# Antibody substitutions at the interface with a DUF5678 domain-containing protein

The target is a DUF5678 domain-containing protein from Tannerella serpentiformis.

Target sequence: MRNRNIVEIRVAIRQYKNYWWACLFGKPDIEVTGPTEENVKSQIRDHLYEQQSLGQYPPKAVFEIMYVYRPPRLNH

Starting antibody Fv, with heavy chain (HC) and light chain (LC) each numbered sequentially: VH: EVQLVQSGAEVKKPGESLKISCKGSGYTITFYTISWVRQMPGKGLEWMGFISLNNGFTNYAPSFQGQVTISADKSISTAYLQWSSLKASDTAMYYCARDQVFAEQPTLYSWGQGTLVTVSS VL: DIQMTQSPSSLSASVGDRVTITCRASQSIDDWLAWYQQKPGKAPKLLIYAASGLASGVPSRFSGSGSGTDFTLTISSLQPEDFATYYCQQSDDDPWTFGQGTKVEIK

All structures, and all judgments of whether binding rises, falls or holds, are computed rather than measured.

## CDR-L3 and the surface around target Y19 and E31

LC D94R is predicted to leave the antibody an equally good binder. The aspartate packs against target Y16 and Y19 and hydrogen-bonds to N18 and the K17 backbone. The longer arginine keeps only Y19, now with a hydrogen bond, and reaches a salt bridge with target E31. These gains may offset the losses, and the starting design remains the best design so far.

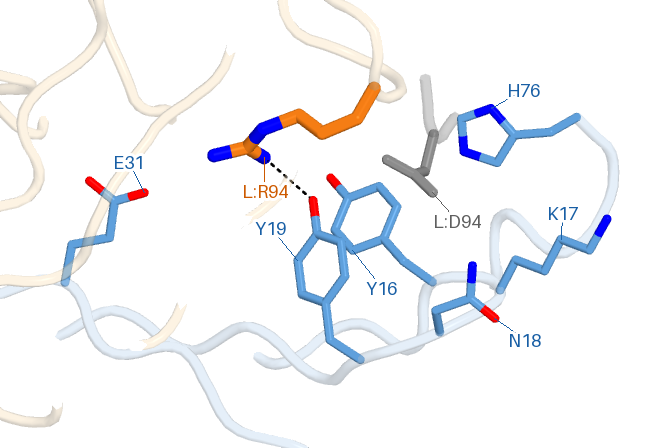
LC D94R beside target Y16, K17, N18, Y19 and E31, with the old side chain gray, the new one orange and target residues blue. In every panel, a dashed line is a polar contact in that particular model; a bond that most other predictions lack is treated as absent in the text.

Together, HC N59R and HC P106T likely disfavor complex formation, and strongly so. R59 adds target N18 to the existing contact with Y19, while T106 trades proline's packing on target W21 for hydrogen bonds to W21 and E31. HC V101 loses its hold on target P28. Removing a rigid proline may unsettle CDR-H3, although the arginine could also be responsible.

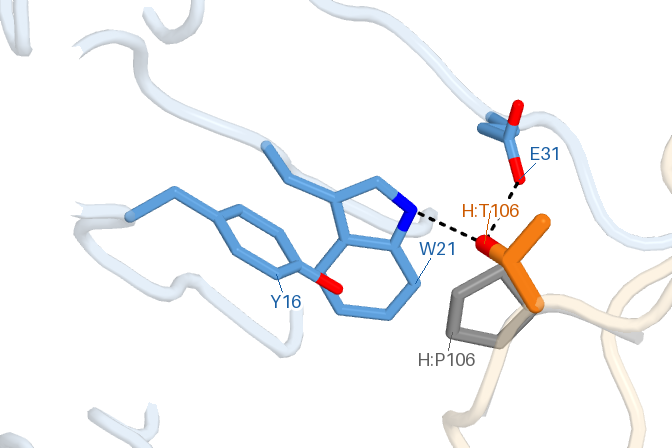
HC P106T beside target Y16, W21 and E31.

Against the best design so far, the mutant with HC T33A, LC D30Q and LC S91D is predicted to be far weaker. Alanine lacks the hydroxyl that hydrogen-bonds to target E31. LC position 30 still only grazes target R73, and LC position 91 keeps its backbone bond to target Y16. The missing hydroxyl or the added charge at 91 could be costly, but neither is tested alone.

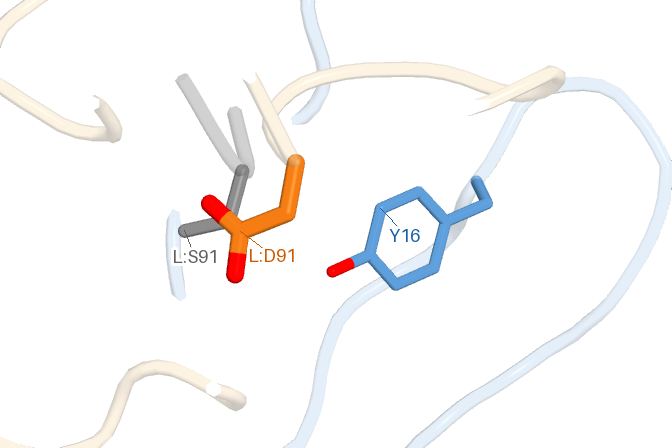
LC S91D beside target Y16.

The computed effect of HC F50D with LC D30G on binding is strongly negative. No reliable complex emerges, so the new contacts are unknown. HC F50 lies against target Y19 and T33, whereas LC D30 is peripheral, which makes the exchange of an aromatic ring for a carboxylate the likelier cause.

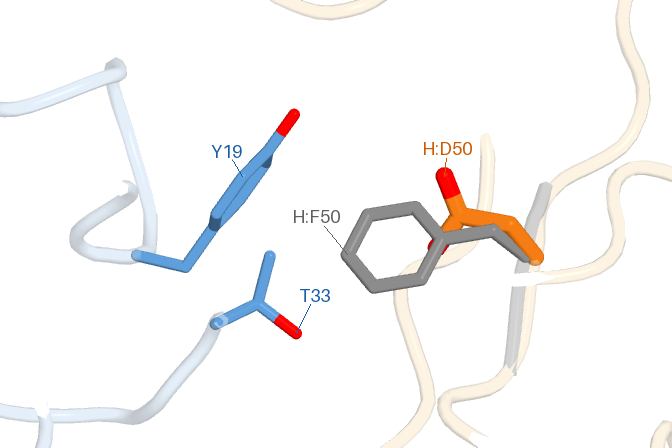
HC F50D beside target Y19 and T33, with the mutant laid onto the earlier pose.

The binder is next changed by LC D94W, and a large impairment of binding is predicted. Tryptophan packs along target Y16 through Y19 but makes neither of the aspartate's hydrogen bonds. Farther away, HC F31 loses target V32, and HC V101 loses W21 and its backbone bond to P28. Since arginine is tolerated, this site may need a polar side chain more than a particular charge.

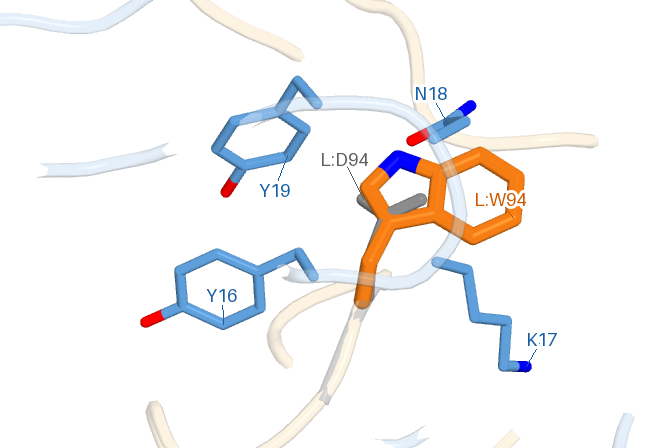
LC D94W beside target Y16, K17, N18 and Y19.

## The flanking loops of both chains

HC V101Y, HC E104F and LC W32E leave the antibody a weaker predicted binder. The valine sits against target W21, C23, P28 and E31; tyrosine gives up C23 and P28 and extends toward Y16 and Y19. F104 replaces a salt bridge to target R70 with broad packing, and LC E32 replaces packing on target R14 and R70 with salt bridges to these and R73. HC P106 also loses target W21. The new contacts look plausible, but the larger rings may rearrange CDR-H3 at a greater cost.

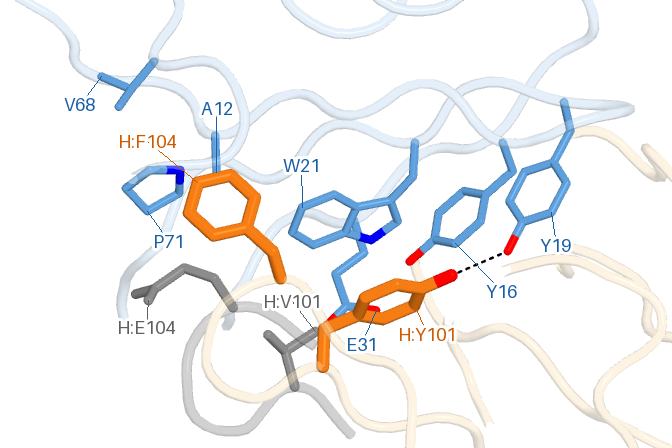
HC E104F and V101Y among target A12, Y16, Y19, W21, E31 and V68, with the old binder laid onto the new pose.

Combining HC Q100N, LC D93G and LC D94R likely disfavors complex formation to a large degree. The mutant yields no dependable pose. Because D94R alone is neutral, suspicion falls on the other substitutions or on the combination. HC Q100 only brushes target P28, whereas LC D93 packs on target R73 and H76, so a glycine there could both remove contact and loosen CDR-L3.

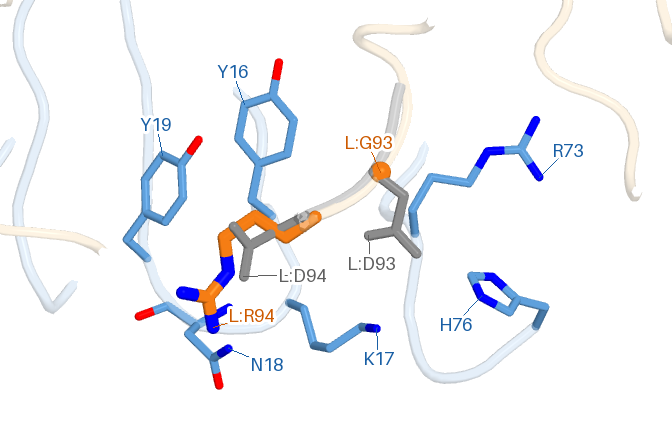
LC D94R and D93G near target Y16 through Y19, R73 and H76, with the mutant laid onto the earlier pose.

Compared with the best design so far, HC F31L with HC F50P is computed to be far weaker. Leucine retains target H47 but not V32, proline makes no lasting contact in place of the packing on target Y19 and T33, and the binder shifts on the target. Both mutants lacking HC F50 thus fare badly, which suggests that its ring matters, although each carries another substitution.

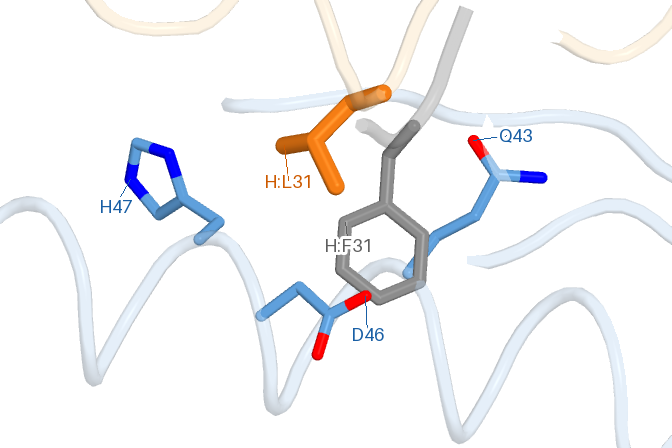
HC F31L beside target Q43, D46 and H47, with the old binder laid onto the new pose.

The predicted effect of LC P95Y on binding is positive. Proline makes no lasting contact here, and tyrosine only grazes target N18, so direct contact hardly explains the gain. Elsewhere, HC F31 gains packing on target I30 and a backbone bond to E31, and LC Q27 bonds to target R73, while bonds to the target P28 and K17 backbones are lost. The substitution may act by reseating the antibody. This mutant becomes the best design so far.

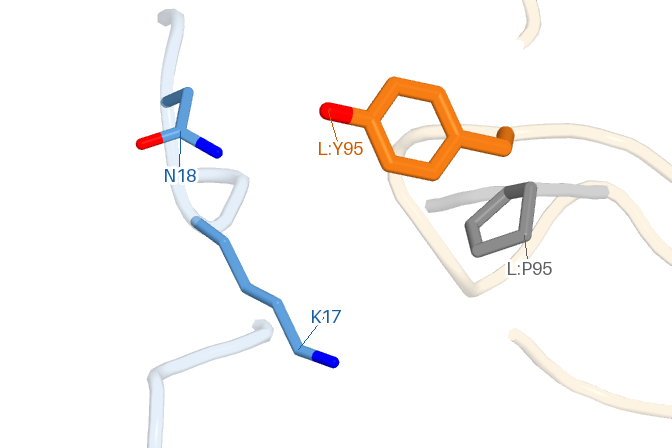
LC P95Y beside target K17 and N18.

## The HC around target P28 to E31

With LC Y95 carried forward, the binder is changed by HC R98K, and no net effect on binding is expected. Arginine forms a salt bridge with target D29, whereas lysine, despite the same charge, holds no steady contact. The bridge therefore appears to contribute little. The substitution is not kept.

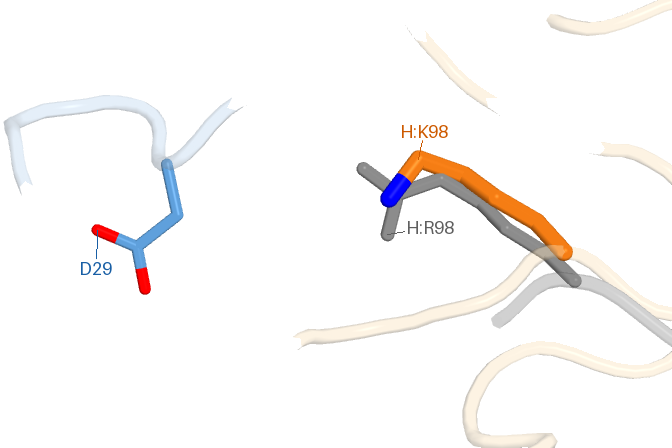
HC R98K beside target D29.

HC Y32F, S52N and E104L leave an equally good binder in the prediction. F32 packs on target D29, and N52 turns a marginal contact into hydrogen bonds with target Q43 and the T33 backbone. L104 preserves the packing on target A12, F25 and R70 and the backbone bond to R70, but cannot form the salt bridge. That charge seems dispensable, unless the other substitutions compensate. None is retained.

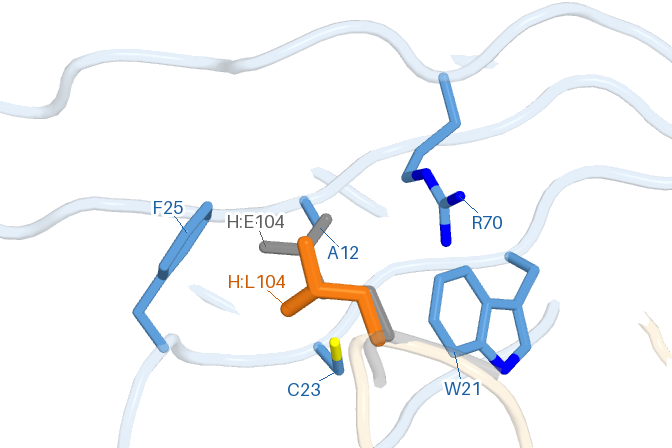
HC E104L among target A12, W21, C23, F25 and R70.

HC F31Y with HC D99H likely favors complex formation. Tyrosine keeps the packing on target V32 and H47, and adds hydrogen bonds to E50 and the H47 backbone on the target helix. At HC position 99, an aspartate lying close to the like charge of target E31 gives way to a histidine that hydrogen-bonds to it. Both the added hydroxyl and the relief of repulsion are plausible causes, and their shares cannot be separated. The pair joins LC Y95 in the best design so far.

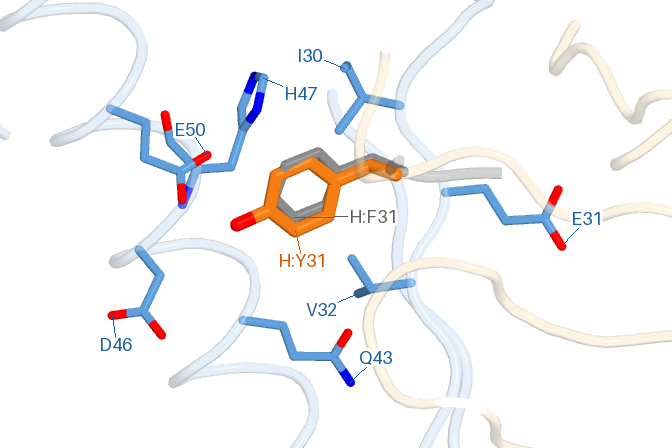
HC F31Y among target I30, E31, V32, Q43, H47 and E50.

Set against that design, HC T33K with HC R98M is predicted to be weaker. Lysine turns a faint contact with target E31 into a salt bridge and also bonds to target T33, but HC H99 loses E31 altogether. Methionine gives up the bridge to target D29. Since R98K loses that bridge without penalty, competition between lysine and histidine for E31 is an attractive explanation, though removing the charge at 98 may also matter.

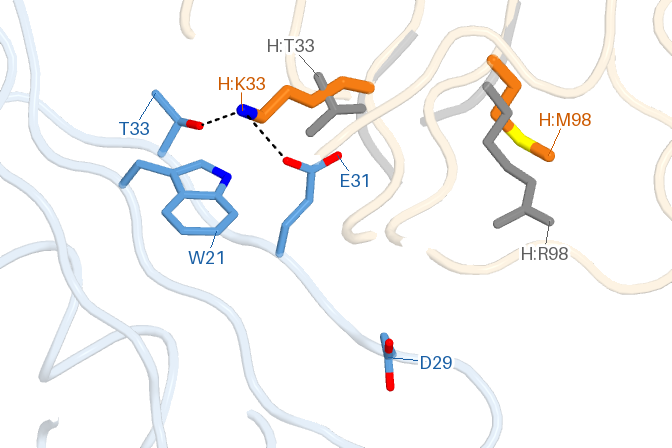
HC T33K and R98M near target W21, D29, E31 and T33.

The modelled effect of HC V101T on binding is neutral. Threonine has nearly the shape of valine and keeps the packing on target W21, C23 and E31 and the backbone bond to P28, although packing on P28 lapses. Its hydroxyl makes no new bond to the target, and the mutant is not adopted.

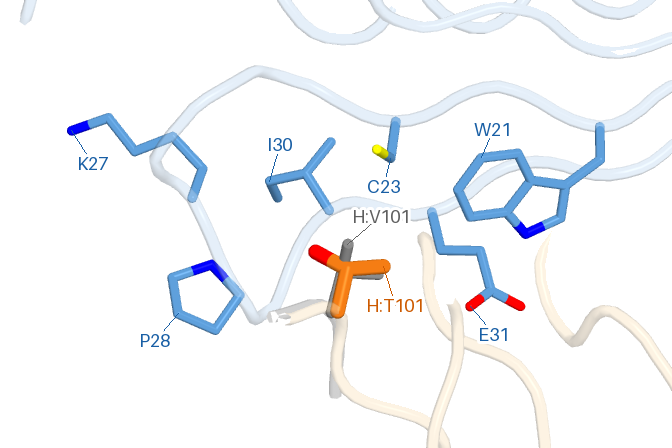
HC V101T among target W21, C23, P28 and E31.

The binder is then changed by HC I29N, Q100S and V101T, and an enhancement of binding is predicted. N29 just reaches target I30, where isoleucine has no steady contact. The shorter S100 gives up glutamine's hydrogen bond to target D29 and most of its contact with P28. T101 now packs on P28 and adds a hydrogen bond to its backbone, while HC Y31 gains a backbone bond to target E31. Because V101T alone is neutral, the gain appears to need at least one of its companions; serine may give the threonine room to settle. All three enter the best design so far.

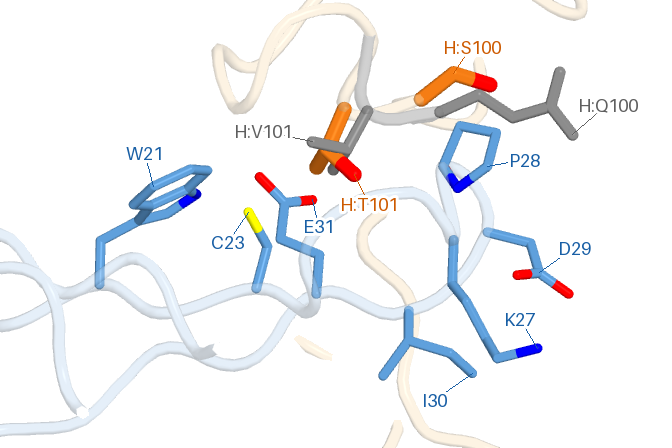
HC V101T and Q100S beside target W21, C23, P28, D29 and E31.

## CDR-H2 and CDR-H3 beside target Y19 and W21

HC F57Y is expected to leave the antibody about as good a binder as before. The ring still packs on target Y19, G34 and P35, now with T33 as well, and the hydroxyl bonds to the N18 backbone. That bond may merely repay the cost of taking the hydroxyl out of water. Phenylalanine is retained.

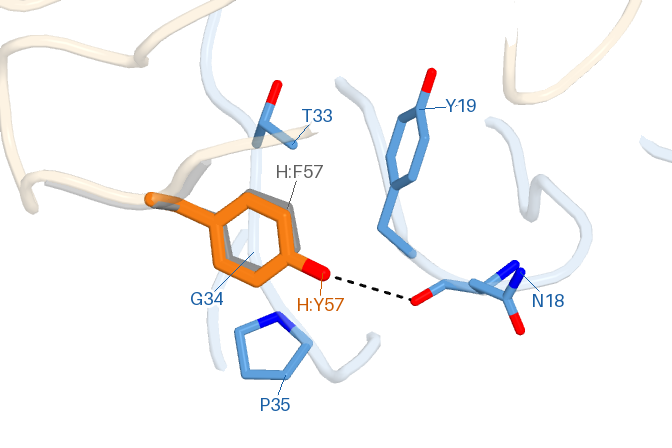
HC F57Y beside target N18, Y19, T33, G34 and P35.

HC N59R, T101L and P106E together likely disfavor complex formation. R59 keeps target Y19 and bonds to the N18 backbone. L101 reaches target F25 but loses all contact with P28. E106 hydrogen-bonds to target Y16 and W21, yet brings a negative charge close to E31, and HC H99 loses its contact with that glutamate. Renewed repulsion and an oversized residue at 101 are both credible causes, and the mutant is set aside.

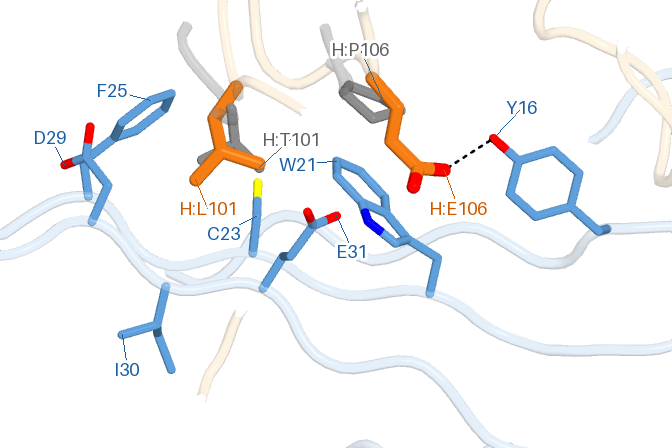
HC T101L and P106E among target Y16, W21, C23, F25 and E31.

## What the target asks of a binder

The best design overall carries HC I29N, F31Y, D99H, Q100S and V101T with LC P95Y. It is predicted to bind far better than the starting design, with a confidently modelled interface.

Final sequence: VH: EVQLVQSGAEVKKPGESLKISCKGSGYTNTYYTISWVRQMPGKGLEWMGFISLNNGFTNYAPSFQGQVTISADKSISTAYLQWSSLKASDTAMYYCARHSTFAEQPTLYSWGQGTLVTVSS VL: DIQMTQSPSSLSASVGDRVTITCRASQSIDDWLAWYQQKPGKAPKLLIYAASGLASGVPSRFSGSGSGTDFTLTISSLQPEDFATYYCQQSDDDYWTFGQGTKVEIK

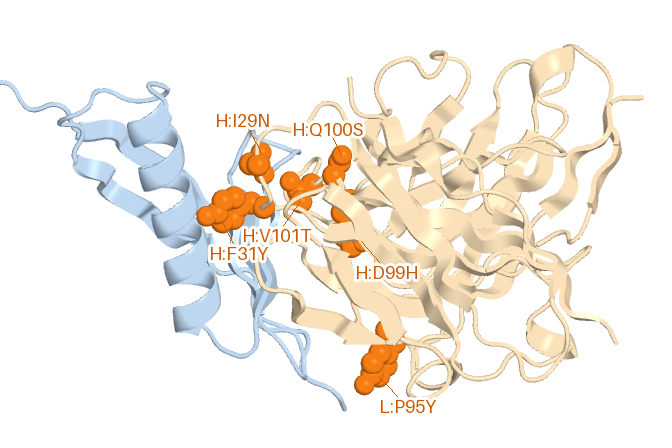
The final complex, with the target pale blue, the binder pale orange and side chains that differ from the start as orange spheres.

The predictions favor modest hydrogen-bonding partners around target E31, namely HC T33 and H99, together with the backbone of HC Y31. They favor aromatic rings on either side: HC Y31 against target V32, H47 and E50, and HC F50 and F57 against target Y19 and the stretch from T33 to P35. Beside target W21, C23 and P28, they favor a small branched residue at HC 101, best as threonine accompanied by S100 and N29, with P106 resting on W21.

On the LC, the favored design keeps W32 and D92 against target R14, a polar residue at 94 beside target Y19, and tyrosine at 95. The salt bridges from HC 98 and 104 appear optional.

The predictions argue against tryptophan at LC 94. Less certainly, because these substitutions occur only in combinations, they argue against acidic residues close to target E31, lysine at HC 33, larger side chains at HC 101, loss of HC F50, and replacing HC P106 alongside N59R. Additional salt bridges or hydrogen bonds do not reliably improve predicted binding, particularly when they displace contacts already in place.